User: The target is the head-tail joining protein from Jannaschia: MPRQLTRRLTHEAPTRVEDGAGGWTRSWEMRGAHWCEVRMRSGQLRPTEFGRTPRLAVRIVTHAVPQDQPTRPWPGHRLSDLGRGYIVDAVHENDPNDRYMTILASEEVVE

The starting design is an 80-residue minibinder: SLERMSLRELRREYRRLFFESVREYRRAGGALRREFIANVYSFVQVQKMAKWGWPDDDQKEFLRNQIRVLRRYIRRLRAL

Modelled complex:
């Protein structure tokens, strides 16, 4: 079945911003947007010991971005749409010609 | 229809819409800024995807998607 990269996910990277007192705070920097296919990963969520639903593990596929580009997703980065966020756990290129990349991510809990 | 357009036609239409979206963004006083920034990054990707070795059909699909995004974005700005 052909890939359908129909979900647009906003991409942000973690960064540090000076707090004006000689220290740093964690912030998010926009790195772009990617057209993606998002699917539930094998080994789906298991209930926690306290009955809360754990974070959903997902597999995200998109066109490969060269490693030297600022728009390349990396572990720790966030991909999101309309109130759903995914934190990148790992990145793997699954095409011998680097046409696509697979992003293993976990759903972020939104406030 | 976007599905019938050649790669050259899609690039031309995309470029036209991108710069229209810049004008509308400025007219709207910078509203929807996060989406504007994302669209700028997508514009950069359009300029590079051939160099990155994307097949023509993948480039067309990306362009069709970006055109739909820009049409919706412009509509949203004008409704403000």
């Amino acid at each position: 079945m052909p890939r359908q990269l129909t979900r647009r996910l906003t991409h942000e990277a973690p960064t540090r911003v000076e707090d004006g007192a000689g220290g740093w705070t964690r912030s998010w920097e926009m790195r772009g947007a990617h057209w993606c296919e998002v699917r539930m990963r094998s080994g789906q969520l298991r209930p926690t010991e306290f009955g809360r639903t754990p974070r959903l593990a997902v597999r995200i596929v998109t066109h490969a971005v060269p490693q030297d580009q600022p728009t390349r997703p990396w572990p720790g980065h966030r991909l999101s749409d309309l109130g759903r966020g995914y934190i990148v756990d790992a990145v793997h290129e699954n095409d011998p010609n680097d046409r696509y990349m697979t992003i293993l991510a976990s759903e972020e809990v939104v406030e | 229809s976007l599905e019938r357009m050649s790669l050259r036609e899609l690039r031309r239409e995309y470029r036209r819409l991108f710069f229209e979206s810049v004008r509308e963004y400025r007219r709207a006083g910078g509203a929807l800024r996060r989406e504007f920034i994302a669209n700028v990054y997508s514009f950069v990707q359009v300029q590079k995807m051939a160099k990155w070795g994307w097949p023509d059909d993948d480039q067309k699909e990306f362009l069709r998607n970006q055109i739909r995004v820009l049409r919706r974005y412009i509509r949203r700005l004008r409704a403000l």

Where do they meet?

Model: The binder's second and third helices and the loop between them cover target strands bearing Arg8, Glu12, Met30, Trp35 and His63, plus target loops bearing Pro66, Gln69 and Arg99. All structures and binding outcomes here are computed, not measured.

User: What happens to binding when the binder carries Arg34→Pro?

Model: Binding is predicted to deteriorate. In the second helix, Arg34 forms a salt bridge with target Glu12 and rests against target Met30. Proline cannot pair with that charge and may distort the helix, but the variant has no reliable pose to check.

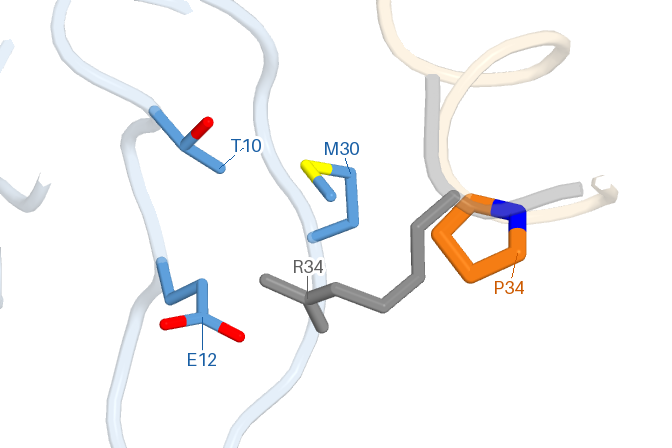
Arg34→Pro, with the old side chain gray, the new one orange, and target Thr10, Glu12 and Met30 blue. Dashes in these pictures mark polar contacts in a single prediction; only those that persist from model to model count as bonds in the text.

User: Does Ala38→Val make this a better binder?

Model: Yes, by prediction it does. Ala38, in the second helix, only grazes target Arg8 and Ala33, whereas valine reaches target Met30, probably burying more nonpolar surface. This becomes the best design so far, the base for the next trial.

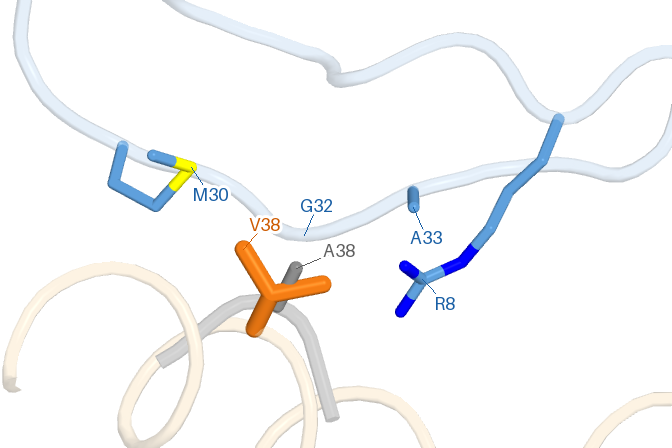
Ala38→Val beside target Arg8, Met30, Gly32 and Ala33.

User: After Arg34→Lys, how well does it bind?

Model: Less well than before, the prediction says. Lysine keeps the positive charge but may not reproduce arginine's pairing with target Glu12. That is tentative, since the variant cannot be placed with confidence. Arg34 stays.

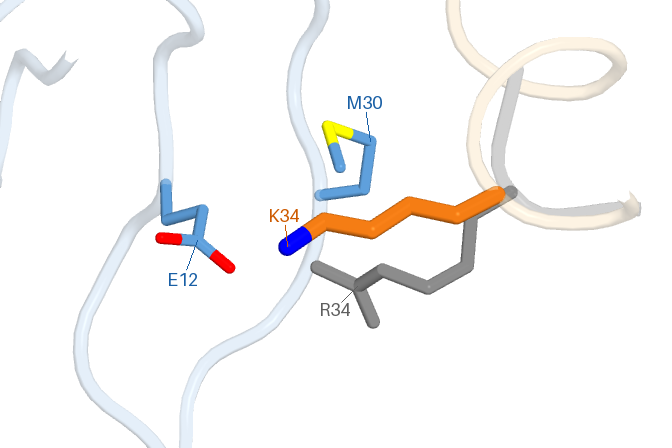
Arg34→Lys beside target Glu12 and Met30.

User: Is the Gln66→Glu variant better, worse or a tie?

Model: Better, by a large predicted margin. This third-helix position keeps its hydrogen bond to target Trp35 and adds a salt bridge to target Arg8, the likely source of the gain. Binder Ser42 also bonds to that arginine, while binder Ile37 and Tyr41 leave target Met30 and Thr71, respectively. Glu66 is carried forward.

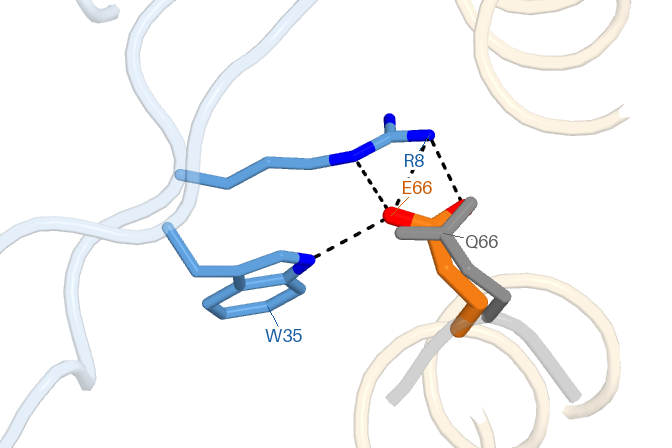
Gln66→Glu beside target Arg8 and Trp35.

User: Is Asp58→Pro a gain or a loss for binding?

Model: Seemingly a loss, as modelled. Early in the third helix, Asp58 touches target His63 and forms a salt bridge with target Arg99. Proline touches both without the charge. Binder Tyr41 and Lys48 lose hydrogen bonds to the target while Trp52 gains one, so proline's rigid backbone may disturb the wider fit. It is not kept.

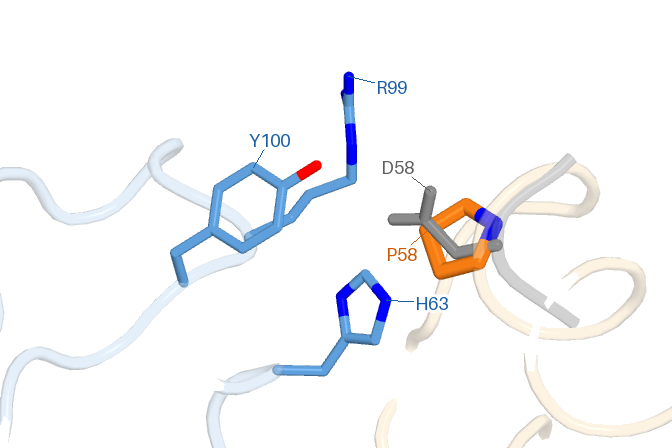
Asp58→Pro beside target His63, Arg99 and Tyr100.

User: Does Ser42→Val/Asp58→Ser strengthen or weaken the complex?

Model: It is predicted to strengthen it. Position 42, in the second helix, trades its hydrogen bond to target Arg8 for nonpolar contact with target Ala33, and Ser58 holds target Arg99 by a hydrogen bond instead of a salt bridge. Binder Gln45 and Trp52 gain hydrogen bonds to the target's Ala33 backbone and Gln69, while Tyr41 loses its bond to the target's Met30 backbone. Neither mutation can be credited alone, and both are carried forward.

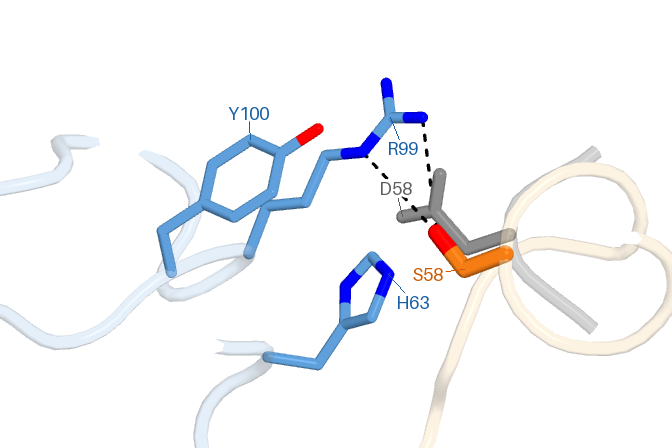
Asp58→Ser beside target His63, Arg99 and Tyr100.

User: What happens to binding with Tyr41→Leu/Ser58→Ile?

Model: It is expected to stay level. In the second helix, Leu41 covers target Met30 and Arg31 as tyrosine does, and adds Gly32. Ile58 gives up the bond to target Arg99 and leans on target His63. The best design so far is unchanged.

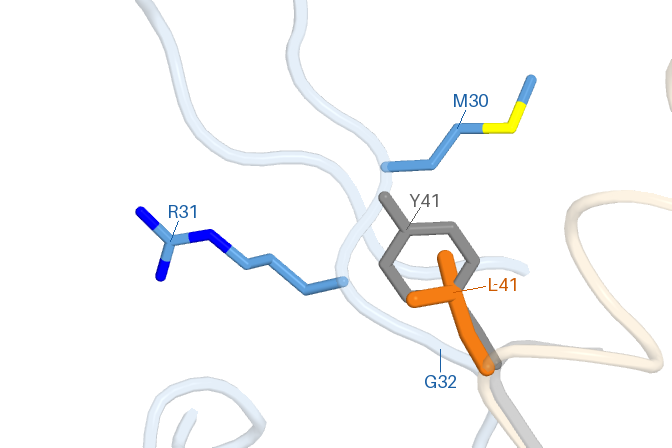
Tyr41→Leu beside target Met30, Arg31 and Gly32.

User: Does Tyr41→Leu alone make a better binder?

Model: No, it is predicted to be no different. Leucine again lies along target Met30, Arg31 and Gly32, while binder Arg34 and Ile37 replace Val38 against that methionine. The aromatic ring appears dispensable, though Tyr41 stays.

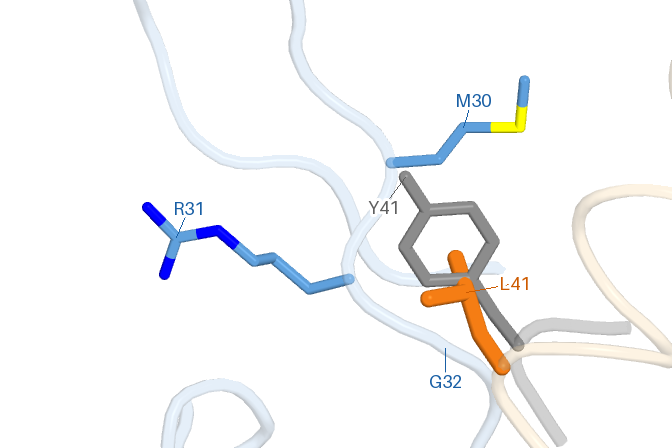
Tyr41→Leu with target Met30, Arg31 and Gly32.

User: After Arg34→Tyr/Tyr41→Ile, how well does it bind?

Model: About as well as before, by prediction. Tyr34 exchanges the salt bridge with target Glu12 for contact with target Thr10 and Met30, and Ile41 spans target Met30 through Gly32. Added packing may offset the lost charge pair. Neither mutation is kept.

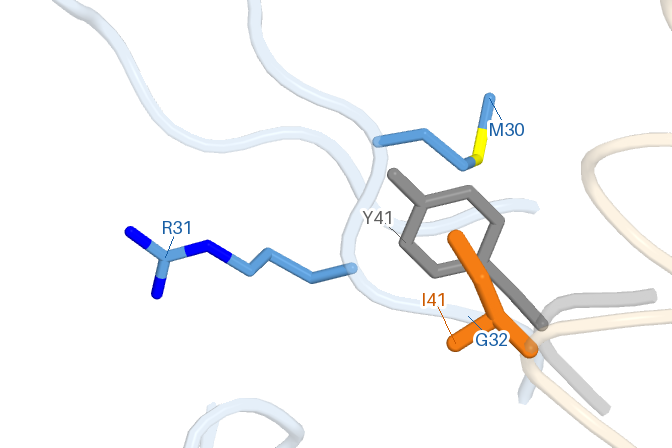
Tyr41→Ile beside target Met30, Arg31 and Gly32.

User: How would you tag Ser58→Thr: better, worse or tie?

Model: A computed tie. Threonine touches target His63 and drops the hydrogen bond to target Arg99, which bonds to the backbone of binder Gly53 instead. Serine's bond therefore seems replaceable, but Ser58 remains.

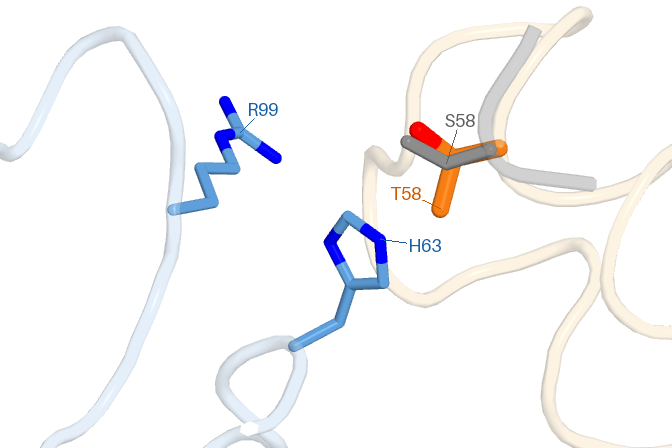
Ser58→Thr beside target His63 and Arg99.

User: Is Trp52→Leu/Val69→Tyr a gain or a loss?

Model: Seemingly neither; the prediction is a wash. At the end of the second helix, the smaller Leu52 loses target Val65 and Pro66 but still holds Gln69. In the third helix, Tyr69 meets target Arg8 and Trp35 as valine does. Binder Arg34 loses its salt bridge and Trp54 a hydrogen bond, perhaps balanced by new bonds from binder Glu61 and Asn65 to the target's Tyr100 and Leu5 backbone. The pair is not adopted.

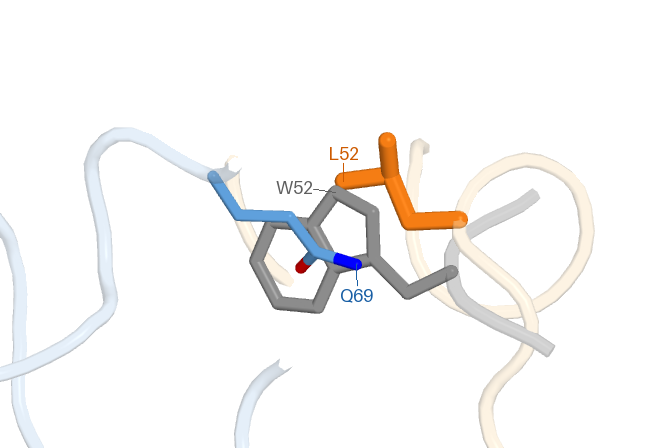
Trp52→Leu beside target Gln69, with the old binder laid onto the new pose.

User: Does Arg34→Lys/Tyr41→Leu strengthen or weaken the complex?

Model: It does neither, as modelled. Lys34 rests on target Met30 without bridging to Glu12, and Leu41 again adds target Gly32. Lysine fares worse in its earlier trial, so its cost seems to depend on the surrounding binder residues. The best design so far stands.

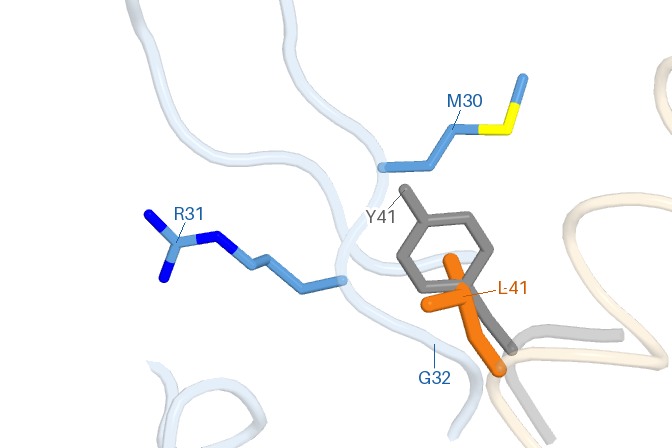
Tyr41→Leu near target Met30, Arg31 and Gly32.

User: What happens when the binder carries Gln45→Met?

Model: Predicted binding stays level. Gln45, in the second helix, touches target Gly32 and Thr71 and hydrogen-bonds to the target's Ala33 backbone. Methionine loses that bond but nestles against target Ala33 and Thr71, apparently an even trade. Gln45 stays.

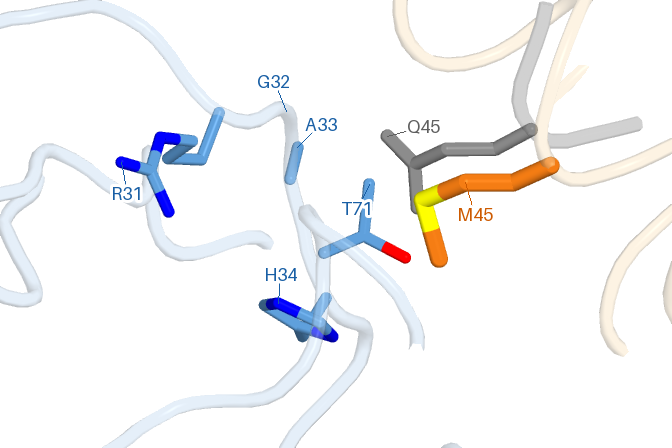
Gln45→Met beside target Gly32, Ala33 and Thr71.

User: Does Asn65→Gln make a better binder?

Model: No, it is expected to bind about the same. Both side chains lie against target Trp35 from the third helix. The longer glutamine also hydrogen-bonds to the target's Leu5 backbone, without evident benefit, and is not kept.

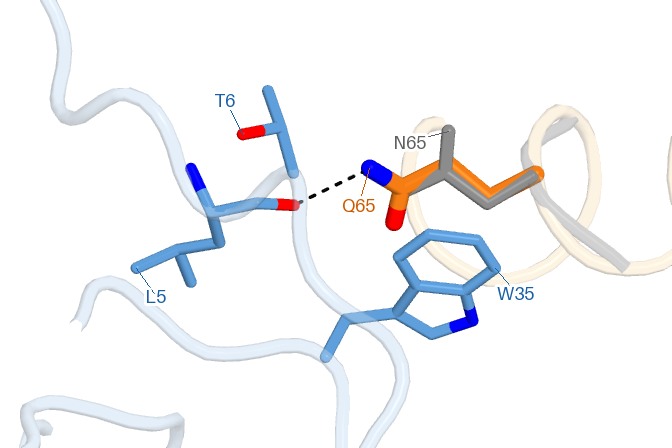
Asn65→Gln beside target Leu5, Thr6 and Trp35.

User: After Tyr41→Phe/Trp52→Phe, how well does it bind?

Model: Probably about as well as before, going by the prediction. Phe41 retains target Met30 and Arg31. Phe52 retains target Val65, Pro66 and Gln69, minus the hydrogen bond to the last. Covering these surfaces may matter more than the rings' polar groups. Neither mutation is carried forward.

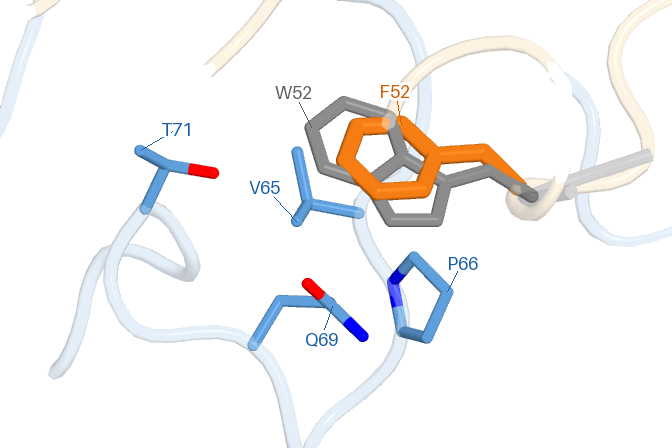
Trp52→Phe beside target Val65, Pro66, Gln69 and Thr71.

User: Is Glu66→Gln better, worse or a tie?

Model: Worse, by prediction. Neutral glutamine reduces the salt bridge with target Arg8 to a hydrogen bond and no longer bonds to target Trp35. Binder Val42 and Val69 also lose touch with target Ala33 and Arg8, respectively. Since glutamine and glutamate are similar in shape, charge is the likely difference. Glu66 stays.

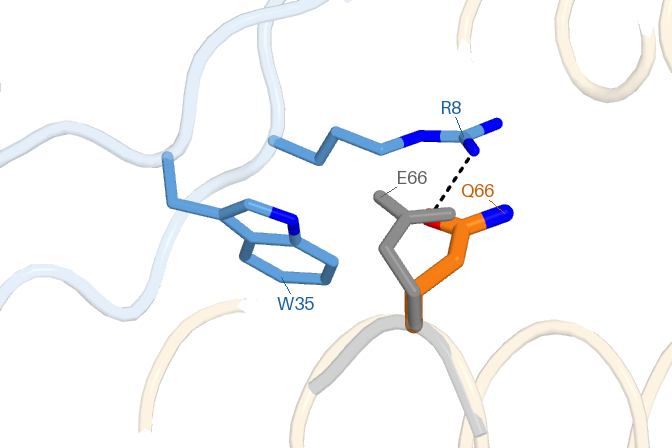
Glu66→Gln beside target Arg8 and Trp35.

User: Is Arg34→Ile/Glu66→Trp a gain or a loss?

Model: A large predicted loss. The mutations remove the charged partners of target Glu12 and Arg8, and no dependable pose emerges. Losing the acid at 66 plausibly contributes, but this trial cannot separate the two effects. Both mutations are dropped.

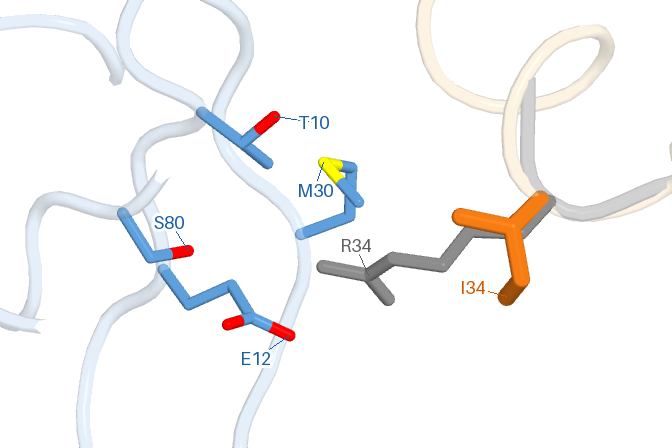
Arg34→Ile near target Thr10, Glu12, Met30 and Ser80, with the variant laid onto the earlier design's pose.

User: Does Tyr41→His/Glu66→Asp strengthen or weaken the complex?

Model: Neither, as computed. Although shorter, Asp66 preserves the salt bridge to target Arg8 and the hydrogen bond to target Trp35, suggesting that charge matters more than length. His41 covers target Met30 through Gly32 and bonds to that methionine's backbone. The best design so far is unchanged.

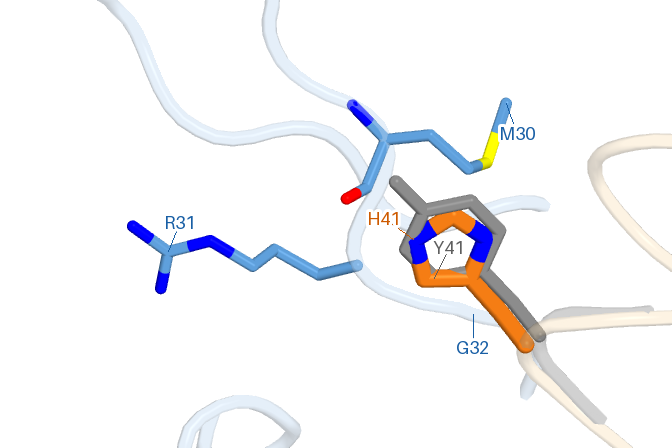
Tyr41→His beside target Met30, Arg31 and Gly32.

User: What happens to binding with Val42→Glu?

Model: It is predicted to deteriorate sharply. Valine sits against target Ala33, whereas Glu42, in a shifted pose, hydrogen-bonds to target His63 and Tyr100 and touches Arg99. Binder Arg34 loses its salt bridge, and Gln45 its hold on target Ala33 and Thr71. The original spot probably cannot accommodate a larger, charged side chain. Val42 stays.

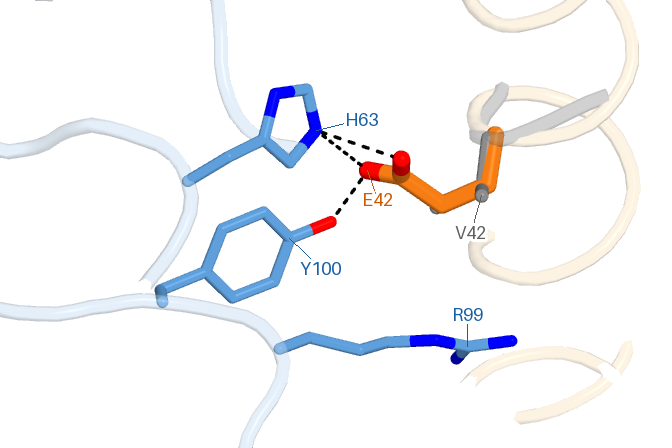
Val42→Glu beside target His63, Arg99 and Tyr100, with the old binder laid onto the new pose.

User: Which design is best overall?

Model: The one carrying Ala38→Val/Ser42→Val/Asp58→Ser/Gln66→Glu: SLERMSLRELRREYRRLFFESVREYRRAGGALRREFIVNVYVFVQVQKMAKWGWPDDSQKEFLRNEIRVLRRYIRRLRAL

It is predicted to bind far better than the start, with a confidently modelled interface.

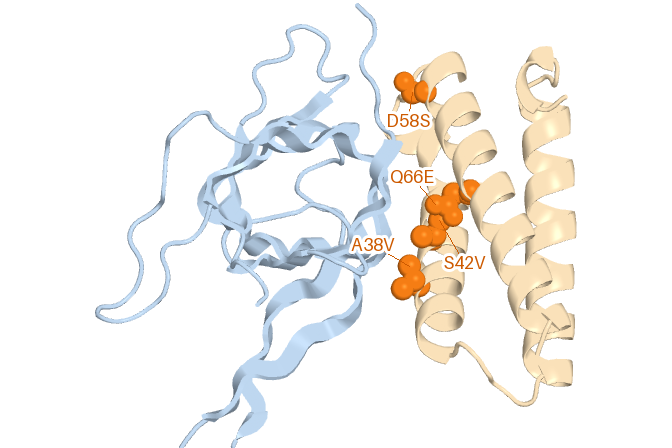
The whole final complex, with the target pale blue, the binder pale orange and the side chains that differ from the start as orange spheres.

User: What does this target want from a binder?

Model: Most clearly, the predictions favor an acid at binder position 66, meeting target Arg8 and Trp35, with binder Phe62, Asn65 and Val69 around that tryptophan. They also favor compact nonpolar side chains on the second helix: valine at 38 against target Met30, and valine at 42 against target Ala33, though the latter's gain is seen only alongside Ser58.

Other binder positions look more tolerant, often judging from paired mutations. Position 41 takes aromatic or branched side chains, 45 glutamine or methionine, and 58 serine, threonine or isoleucine. A sizeable hydrophobic residue at 52 meets the target's Gln69 loop, while binder Trp54 and Pro55, never varied, cover target His63 and Arg99. Arginine at 34, facing target Glu12, is a sound default, though replaceable in some combinations.

The predictions argue against proline at 34 or 58, glutamate at 42, and giving up the negative charge at 66.